# Minibinder mutations against a nuclear transport factor 2 family protein

The target was a nuclear transport factor 2 family protein from Pseudomonadota.

Target sequence: MDKDSIRKLEDQRYAAMCAGDAQTLDKLLADTLVYTHSYGGADSKANYLDGIRAKKWQYRKIERPKENIQVHGDCAVVTGQVRIELLSDGKPKTLNSAYTNVWIKGPKGWQMVAWQSTPLPA

Starting binder sequence: SREELRRDIAFAAYAYIYGNFPKSIVDAVADLIEEIKSSNDAKRILEKILNKIKELEKDKEKIEDLEDLINTLIGMAEGKKSHDALKRFFPI

The two are predicted to dock like this:
């Protein structure tokens, strides 16, 4: 079922983020990716992966207290919330964000084409 | 443009404070954050925001992190830092 496929890909994407695994992320992310961070700045796929390789974000744990997946043919829309535990300059930090992302099924399978997040209150 | 930079600085300040502090603190500095958009002296306003939150927030680590963010925004306003400097404060 396509919802189960998207859920597994999301599991893989978040695990790759926590592992700093740019190779897995490269396969999951479309070359046309627009990754909009919660401050409104957008990265290309290349810039986002450079950040992962440089360990700009050392994710320790990413939980998804809310996740909803809608599949419309070759398009999947995921909405939800993440709770993130990370190291920033060696200090532990936790933050929460709401998000929407979009996956498109192409010749290489499903790839994420868009991410946008919004901070949630502390 | 300088107007676009002011808006980006104001939004980054708002987004960070909204995500890391309670609503009462967000409300206490909302007018100052808005003032950034039309000010020729973003540094002065950003310092006022930091000082106001220091009066209200007792968690030293939150204040140290906020000060780091505020100094980054001041550096952006002065042309010493690019928007890329914000990425570490907004990891998702």
């Amino acid at each position: 079922m396509d919802k189960d496929s998207i859920r597994k890909l999301e599991d893989q994407r978040y695990a790759a983020m926590c592992a700093g695994d740019a190779q897995t992320l490269d396969k999951l992310l479309a070359d046309t990716l627009v990754y909009t961070h919660s401050y409104g700045g957008a990265d290309s796929k290349a810039n986002y992966l450079d950040g992962i390789r440089a360990k700009k974000w050392q994710y320790r744990k990413i939980e998804r207290p809310k996740e909803n997946i809608q599949v419309h043919g070759d398009c999947a829309v995921v909405t939800g919330q993440v709770r993130i535990e990370l190291l920033s300059d060696g200090k532990p930090k936790t933050l929460n964000s709401a998000y929407t992302n979009v996956w498109i099924k192409g010749p290489k399978g499903w790839q994420m084409v868009a991410w946008q997040s919004t901070p949630l209150p502390a | 443009s300088r107007e676009e930079l002011r808006r980006d600085i104001a939004f980054a300040a708002y987004a960070y404070i909204y995500g890391n502090f309670p609503k009462s603190i967000v409300d206490a500095v909302a007018d100052l954050i808005e003032e950034i958009k039309s000010s020729n002296d973003a540094k002065r306003i950003l310092e006022k925001i930091l000082n106001k939150i220091k009066e209200l927030e007792k968690d030293k680590e939150k204040i140290e992190d906020l000060e780091d963010l505020i100094n980054t925004l001041i550096g952006m306003a002065e042309g010493k830092k690019s928007h890329d400097a914000l990425k570490r404060f907004f990891p998702i």

All structures and binding outcomes here were computed, and none was measured.

## F21A+P91D

Binder loop residue F21 only grazed target A122. Binder P91, in the C-terminal loop, rested against target W57, L86 and L95 and made a backbone hydrogen bond to Y59. Bottom line on F21A+P91D: poorer predicted binding, so the starting design remained the current lead.

The mutant could not be placed confidently. A charged aspartate probably suited the hydrophobic surroundings badly, although the two mutations were not separated.

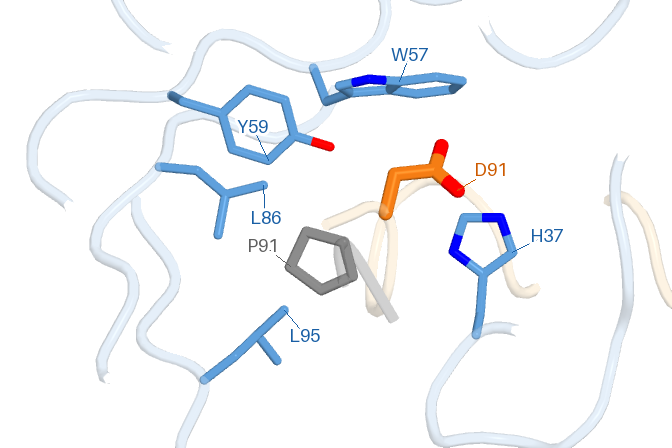
P91D with target H37, W57, Y59, L86 and L95, showing the old side chain in gray, the new one in orange and target residues in blue. Only one of the repeated predictions is pictured each time, with dashes for its possible hydrogen bonds; the description keeps to bonds found in a majority of the models.

## E64W+H83M

Binder E64, in helix 4, formed a salt bridge with target K91, while H83, in helix 5, brushed target Y39. Predicted binding with E64W+H83M held about level, and neither mutation was kept.

W64 found no stable partner, whereas M83 and binder K87 both settled against target Y39. The added packing may have offset the lost salt bridge, or neither may have mattered much.

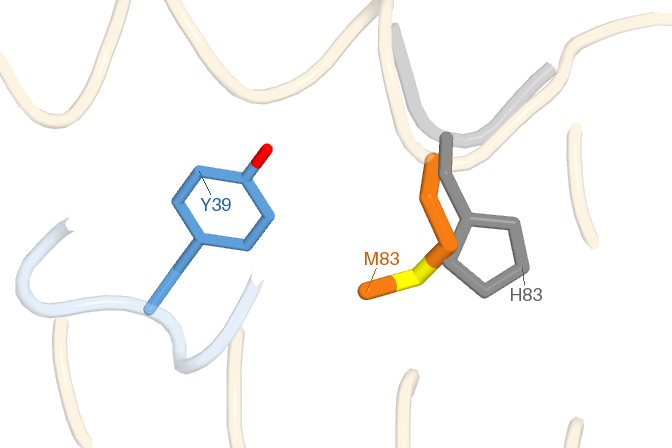
H83M beside target Y39.

## G19S

Binder G19, in helix 1, lay at the edge of target residues P119 to A122. G19S was expected to leave binding essentially as it was, and the current lead stayed.

Serine touched the same stretch and target L95 only lightly, and binder K87 gained packing against target Y39. The small side chain apparently added little in this setting.

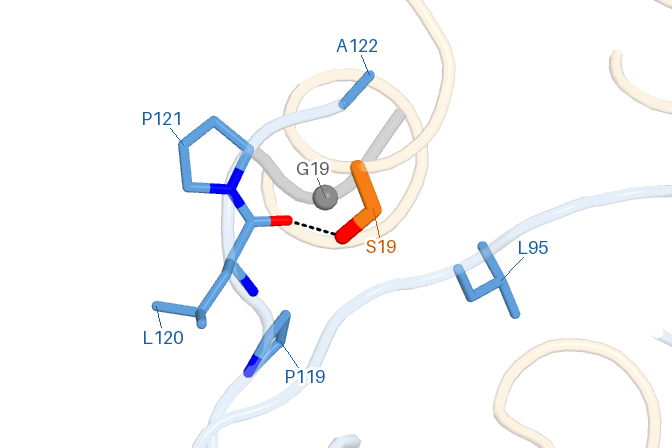
G19S with target L95, P119, L120, P121 and A122.

## Y18M+N20Y

In binder helix 1, Y18 lay against target P119, L120 and P121, and N20 scarcely reached target A122. Bottom line on Y18M+N20Y: greatly improved predicted binding, and the mutant became the current lead.

M18 kept the packing and added a backbone-to-backbone hydrogen bond with target A122, while Y20 leaned on target K93 and L95. Binder F11 and A15 gained packing against target P119, as did binder E61 against target K91. Binder D84 lost its salt bridge to target K56, and binder F90 its packing against target S38. The new ring plausibly covered the leucine and the lysine's hydrocarbon stem better than asparagine could, but either mutation could have contributed.

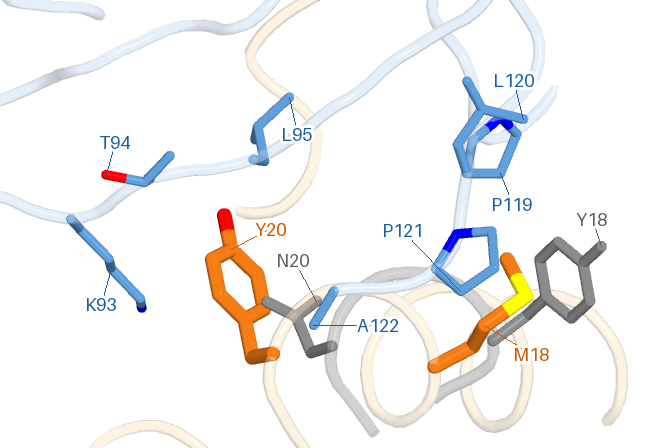
Y18M+N20Y with target K93 to L95 and P119 to A122.

## P91T

In the current lead, binder P91 still sat among target W57, L86 and L95, with its backbone bonded to Y59. Predicted binding with P91T worsened sharply, and proline was retained.

No reliable binding pose emerged. Threonine adds a hydroxyl and lacks proline's backbone-restraining ring, so both the fit and the loop's shape may have suffered.

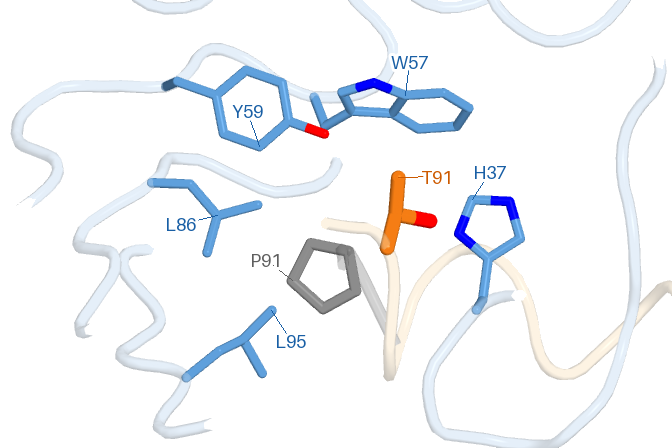
P91T among target H37, W57, Y59, L86 and L95.

## K87E+P91V

Binder K87, in helix 5, contacted target H37, Y39 and W57, formed a salt bridge with D43 and lay near the like-charged K56. Binder P91 occupied its hydrophobic patch. K87E+P91V was expected to weaken binding greatly and was dropped.

The modelled complex was too uncertain to read. Valine's hydrophobicity may have been no substitute for proline's shape, and glutamate may have repelled target D43, but their effects could not be told apart.

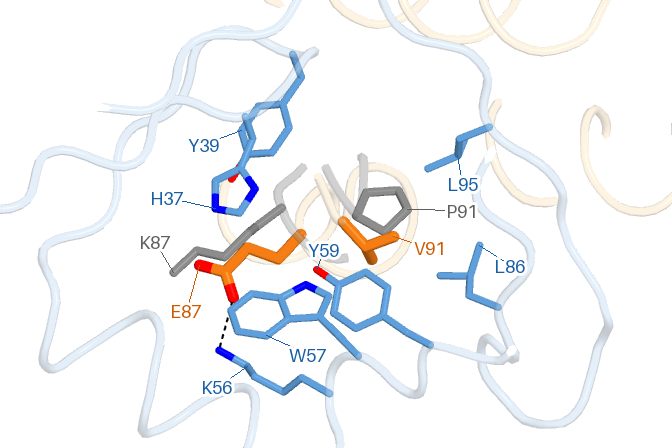
K87E+P91V with target H37, Y39, K56, W57, Y59, L86 and L95.

## E61A

Binder E61, in helix 4, lay along target K91 and formed a salt bridge with it. Bottom line on E61A: much poorer predicted binding, leaving the current lead unchanged.

Alanine made no lasting target contact. Binder F11 also lost its packing against target P119, and binder F90 its backbone hydrogen bond to target H37. The charge pair probably helped hold the wider interface in position.

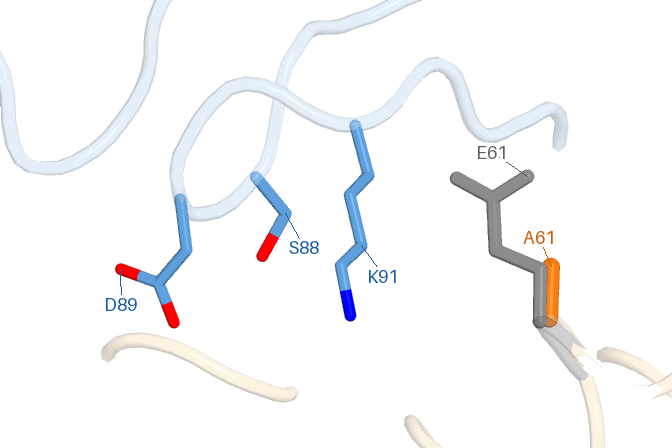
E61A near target S88, D89 and K91.

## G19S on the Y18M+N20Y background

Now flanked by M18 and Y20, binder G19 made glancing contact with target T94, L120 and A122. Predicted binding with G19S improved, and this mutant became the current lead.

S19 still only skimmed the target, now including P119. Binder D65 gained a hydrogen bond to target S88, binder E64 approached the like-charged target D89, and binder F11 lost its packing against target P119. These mixed changes did not clearly explain the gain. Serine may have steadied the helix in a way that mattered only with its new neighbours.

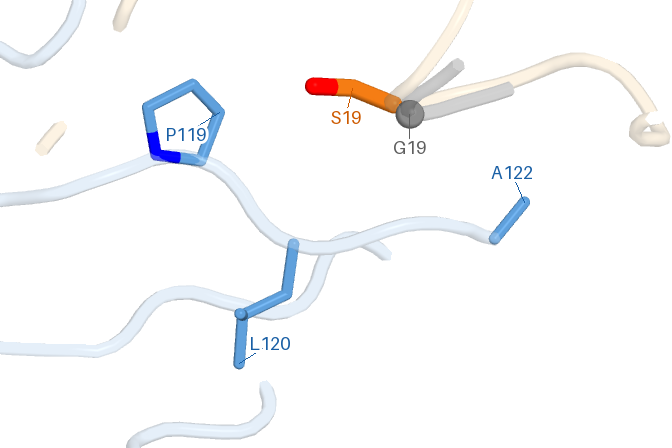
G19S beside target P119, L120 and A122.

## P91A

Binder P91 nestled against target W57, Y59, L86 and L95, keeping its backbone bond to Y59. P91A was expected to weaken binding severely and was not adopted.

The binder had no dependable placement. Since nonpolar alanine fared badly just as threonine had, the site probably depended on proline's particular shape and rigidity.

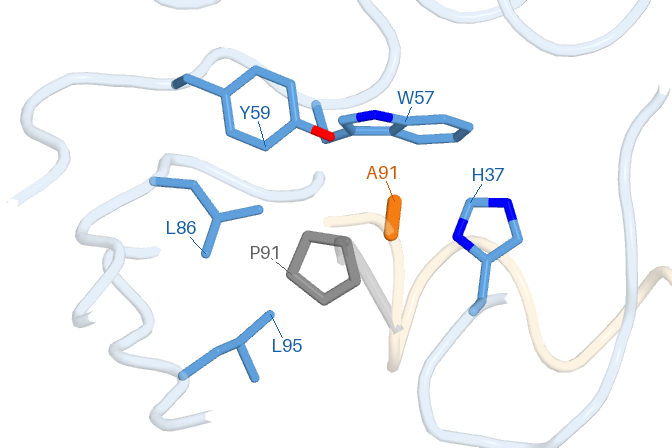
P91A among target H37, W57, Y59, L86 and L95.

## Y16K+Y20W

In binder helix 1, Y16 hydrogen-bonded to target K93, and Y20 covered target K93, T94 and L95. Bottom line on Y16K+Y20W: far poorer predicted binding, so both tyrosines stayed.

No trustworthy pose was obtained. Lysine may have repelled target K93, or tryptophan may have been too bulky, but neither was tested alone.

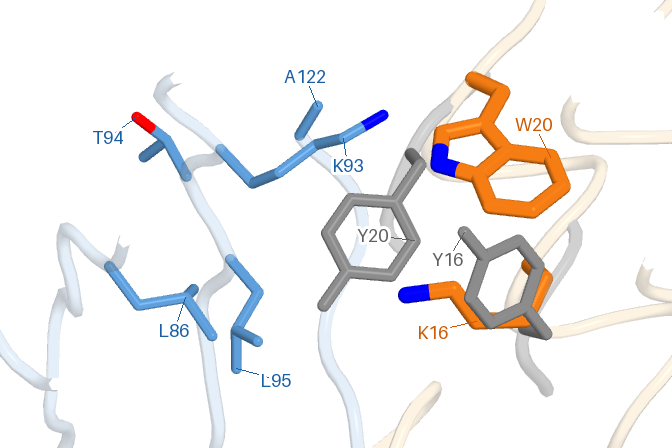
Y16K+Y20W with target L86, K93, T94, L95 and A122.

## K87S

Binder K87 lay against target H37, Y39, D43 and W57, with a backbone hydrogen bond to W57. Its charge paired with target D43 but also sat close to K56. Predicted binding with K87S improved, and the mutant took over as the current lead.

Serine kept the Y39 packing and the backbone bond, and it hydrogen-bonded to target K56. Binder D84 also no longer sat near the like-charged target D43. Relief from these repulsions, together with the new bond, probably outweighed the lost salt bridge.

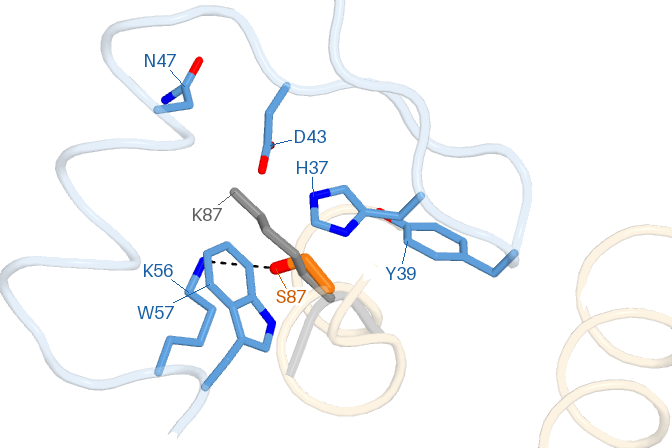
K87S with target H37, Y39, D43, N47, K56 and W57.

## A15V+Y20N

Binder A15, in helix 1, just reached target P119, while binder Y20 lay across target K93 to L95. A15V+Y20N was expected to weaken binding greatly and was discarded.

V15 pressed against P119, and N20 hydrogen-bonded to K93 but lost the ring's packing. That loss seemed the likelier cause, although this mutant alone could not rule out valine.

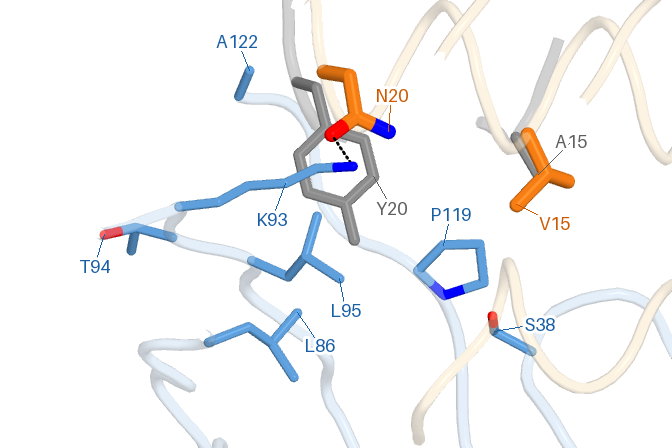
A15V+Y20N with target S38, L86, K93 to L95, P119 and A122.

## Y20N

This mutant kept binder A15 and replaced only Y20, the ring over target K93, T94 and L95. Bottom line on Y20N: much poorer predicted binding, and the current lead stood.

Asparagine merely grazed target K93, L95 and A122. Binder D65 lost its hydrogen bond to target S88 and its salt bridge to K93, and binder D84 moved near target D43 again. Removing the tyrosine was thus enough for a large predicted loss, suggesting that it both packed and supported neighbouring polar contacts.

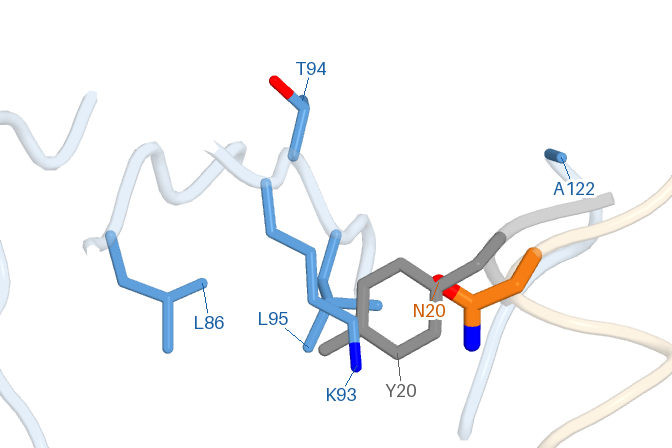
Y20N with target L86, K93, T94, L95 and A122.

## I92V

The binder's C-terminal I92 contacted target I84, L95, S97 and W115, with backbone hydrogen bonds to W115 and S117. Predicted binding with I92V held roughly steady, and isoleucine was kept.

Valine packed only against target I84. It retained the S117 bond and exchanged the W115 bond for backbone bonding with target S38, which may have compensated for the smaller side chain.

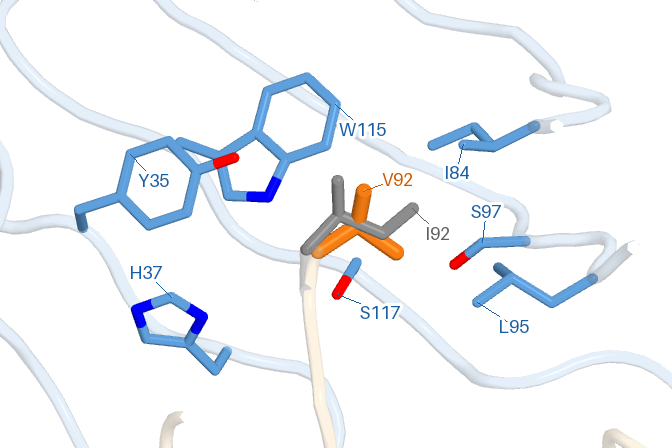
I92V with target Y35, H37, I84, L95, S97, W115 and S117.

## F11Q

Binder F11, in helix 1, rested against target Y39. F11Q was expected to weaken binding and was not carried forward.

Glutamine hardly touched Y39, which met binder A12 and A15 instead. Binder D65 lost its bond to target S88, and binder D68 neared the like-charged target D89. A flexible polar side chain apparently could not replace the contact between two rings.

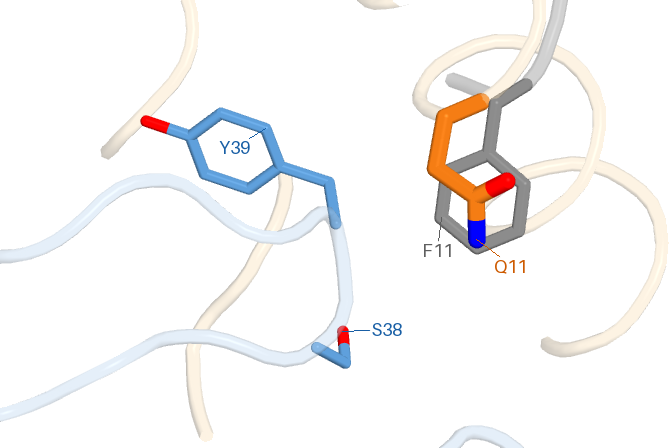
F11Q beside target S38 and Y39.

## E61D+H83Y

In the current lead, binder E61 lay against target K91, and binder H83 made only slight contact with target Y39. Bottom line on E61D+H83Y: improved predicted binding, and both mutations entered the current lead.

D61 kept the packing and formed a salt bridge with K91. Y83 spread over target Y39, G40 and G41 and hydrogen-bonded to the Y39 backbone. Glycines leave the backbone exposed, which plausibly suited a flat ring bearing a hydroxyl, but the credit could not be assigned to either mutation.

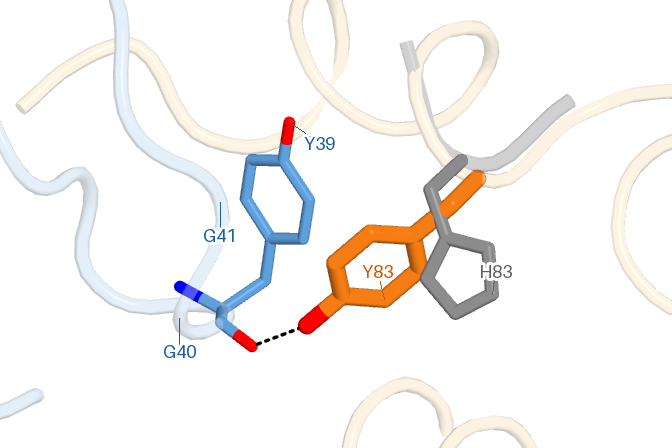
H83Y with target Y39, G40 and G41.

## F11L

Binder F11 now shared target Y39 with binder Y83. Predicted binding with F11L worsened greatly, so phenylalanine stayed.

Leucine only brushed Y39, and binder A12 and A15 again moved against it. Y83 lost its hydrogen bond and its packing against target Y39 and G41. Taken with F11Q, this suggested that the position needed an aromatic ring's size and shape, and that hydrophobicity alone was insufficient.

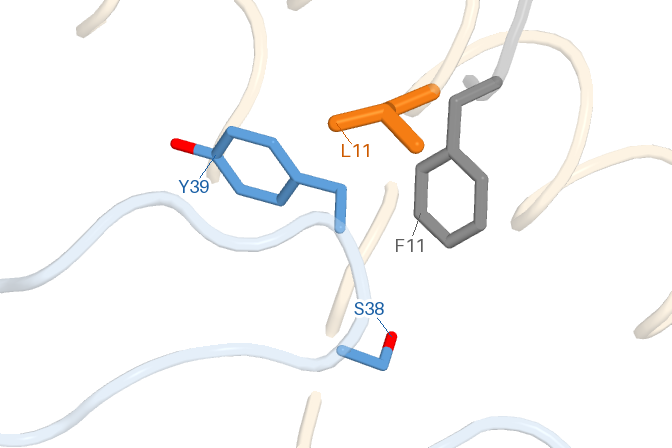
F11L beside target S38 and Y39.

## Y18M+G19S+N20Y+E61D+H83Y+K87S

The best design carried these six mutations. Its modelled interface was confident, and its predicted binding was far better than that of the starting design.

Final binder sequence: SREELRRDIAFAAYAYIMSYFPKSIVDAVADLIEEIKSSNDAKRILEKILNKIKELEKDKDKIEDLEDLINTLIGMAEGKKSYDALSRFFPI

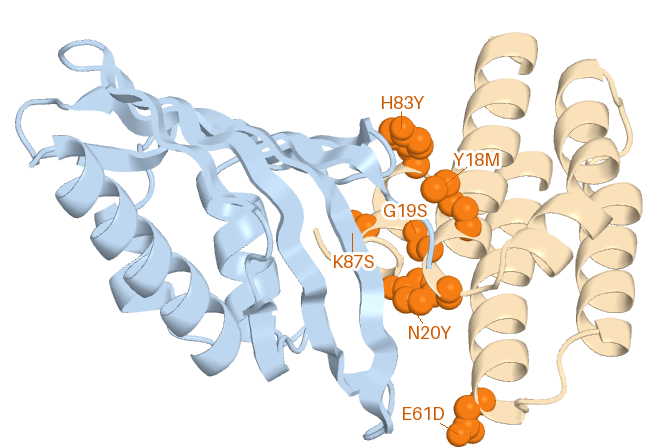
The final complex, with the target in pale blue, the binder in pale orange and side chains that differ from the start as orange spheres.

The predictions favored a binder that surrounded target Y39 with F11, Y83, L86, S87 and F90, and that set P91 against target W57, Y59, L86 and L95. Beside that proline, binder position 92 accepted isoleucine or valine. In helix 1, they favored tyrosine at 20 over target K93 and L95, accompanied by binder S19, by Y16 bonding to target K93, and by M18 along target L120 to A122. They also favored an acidic side chain at binder position 61, facing target K91, and a small, neutral hydrogen-bonding one at 87, near target K56.

The binder changes to avoid, according to the predictions, were replacing P91, removing the rings at 11 or 20, stripping the acid from 61 and restoring lysine at 87.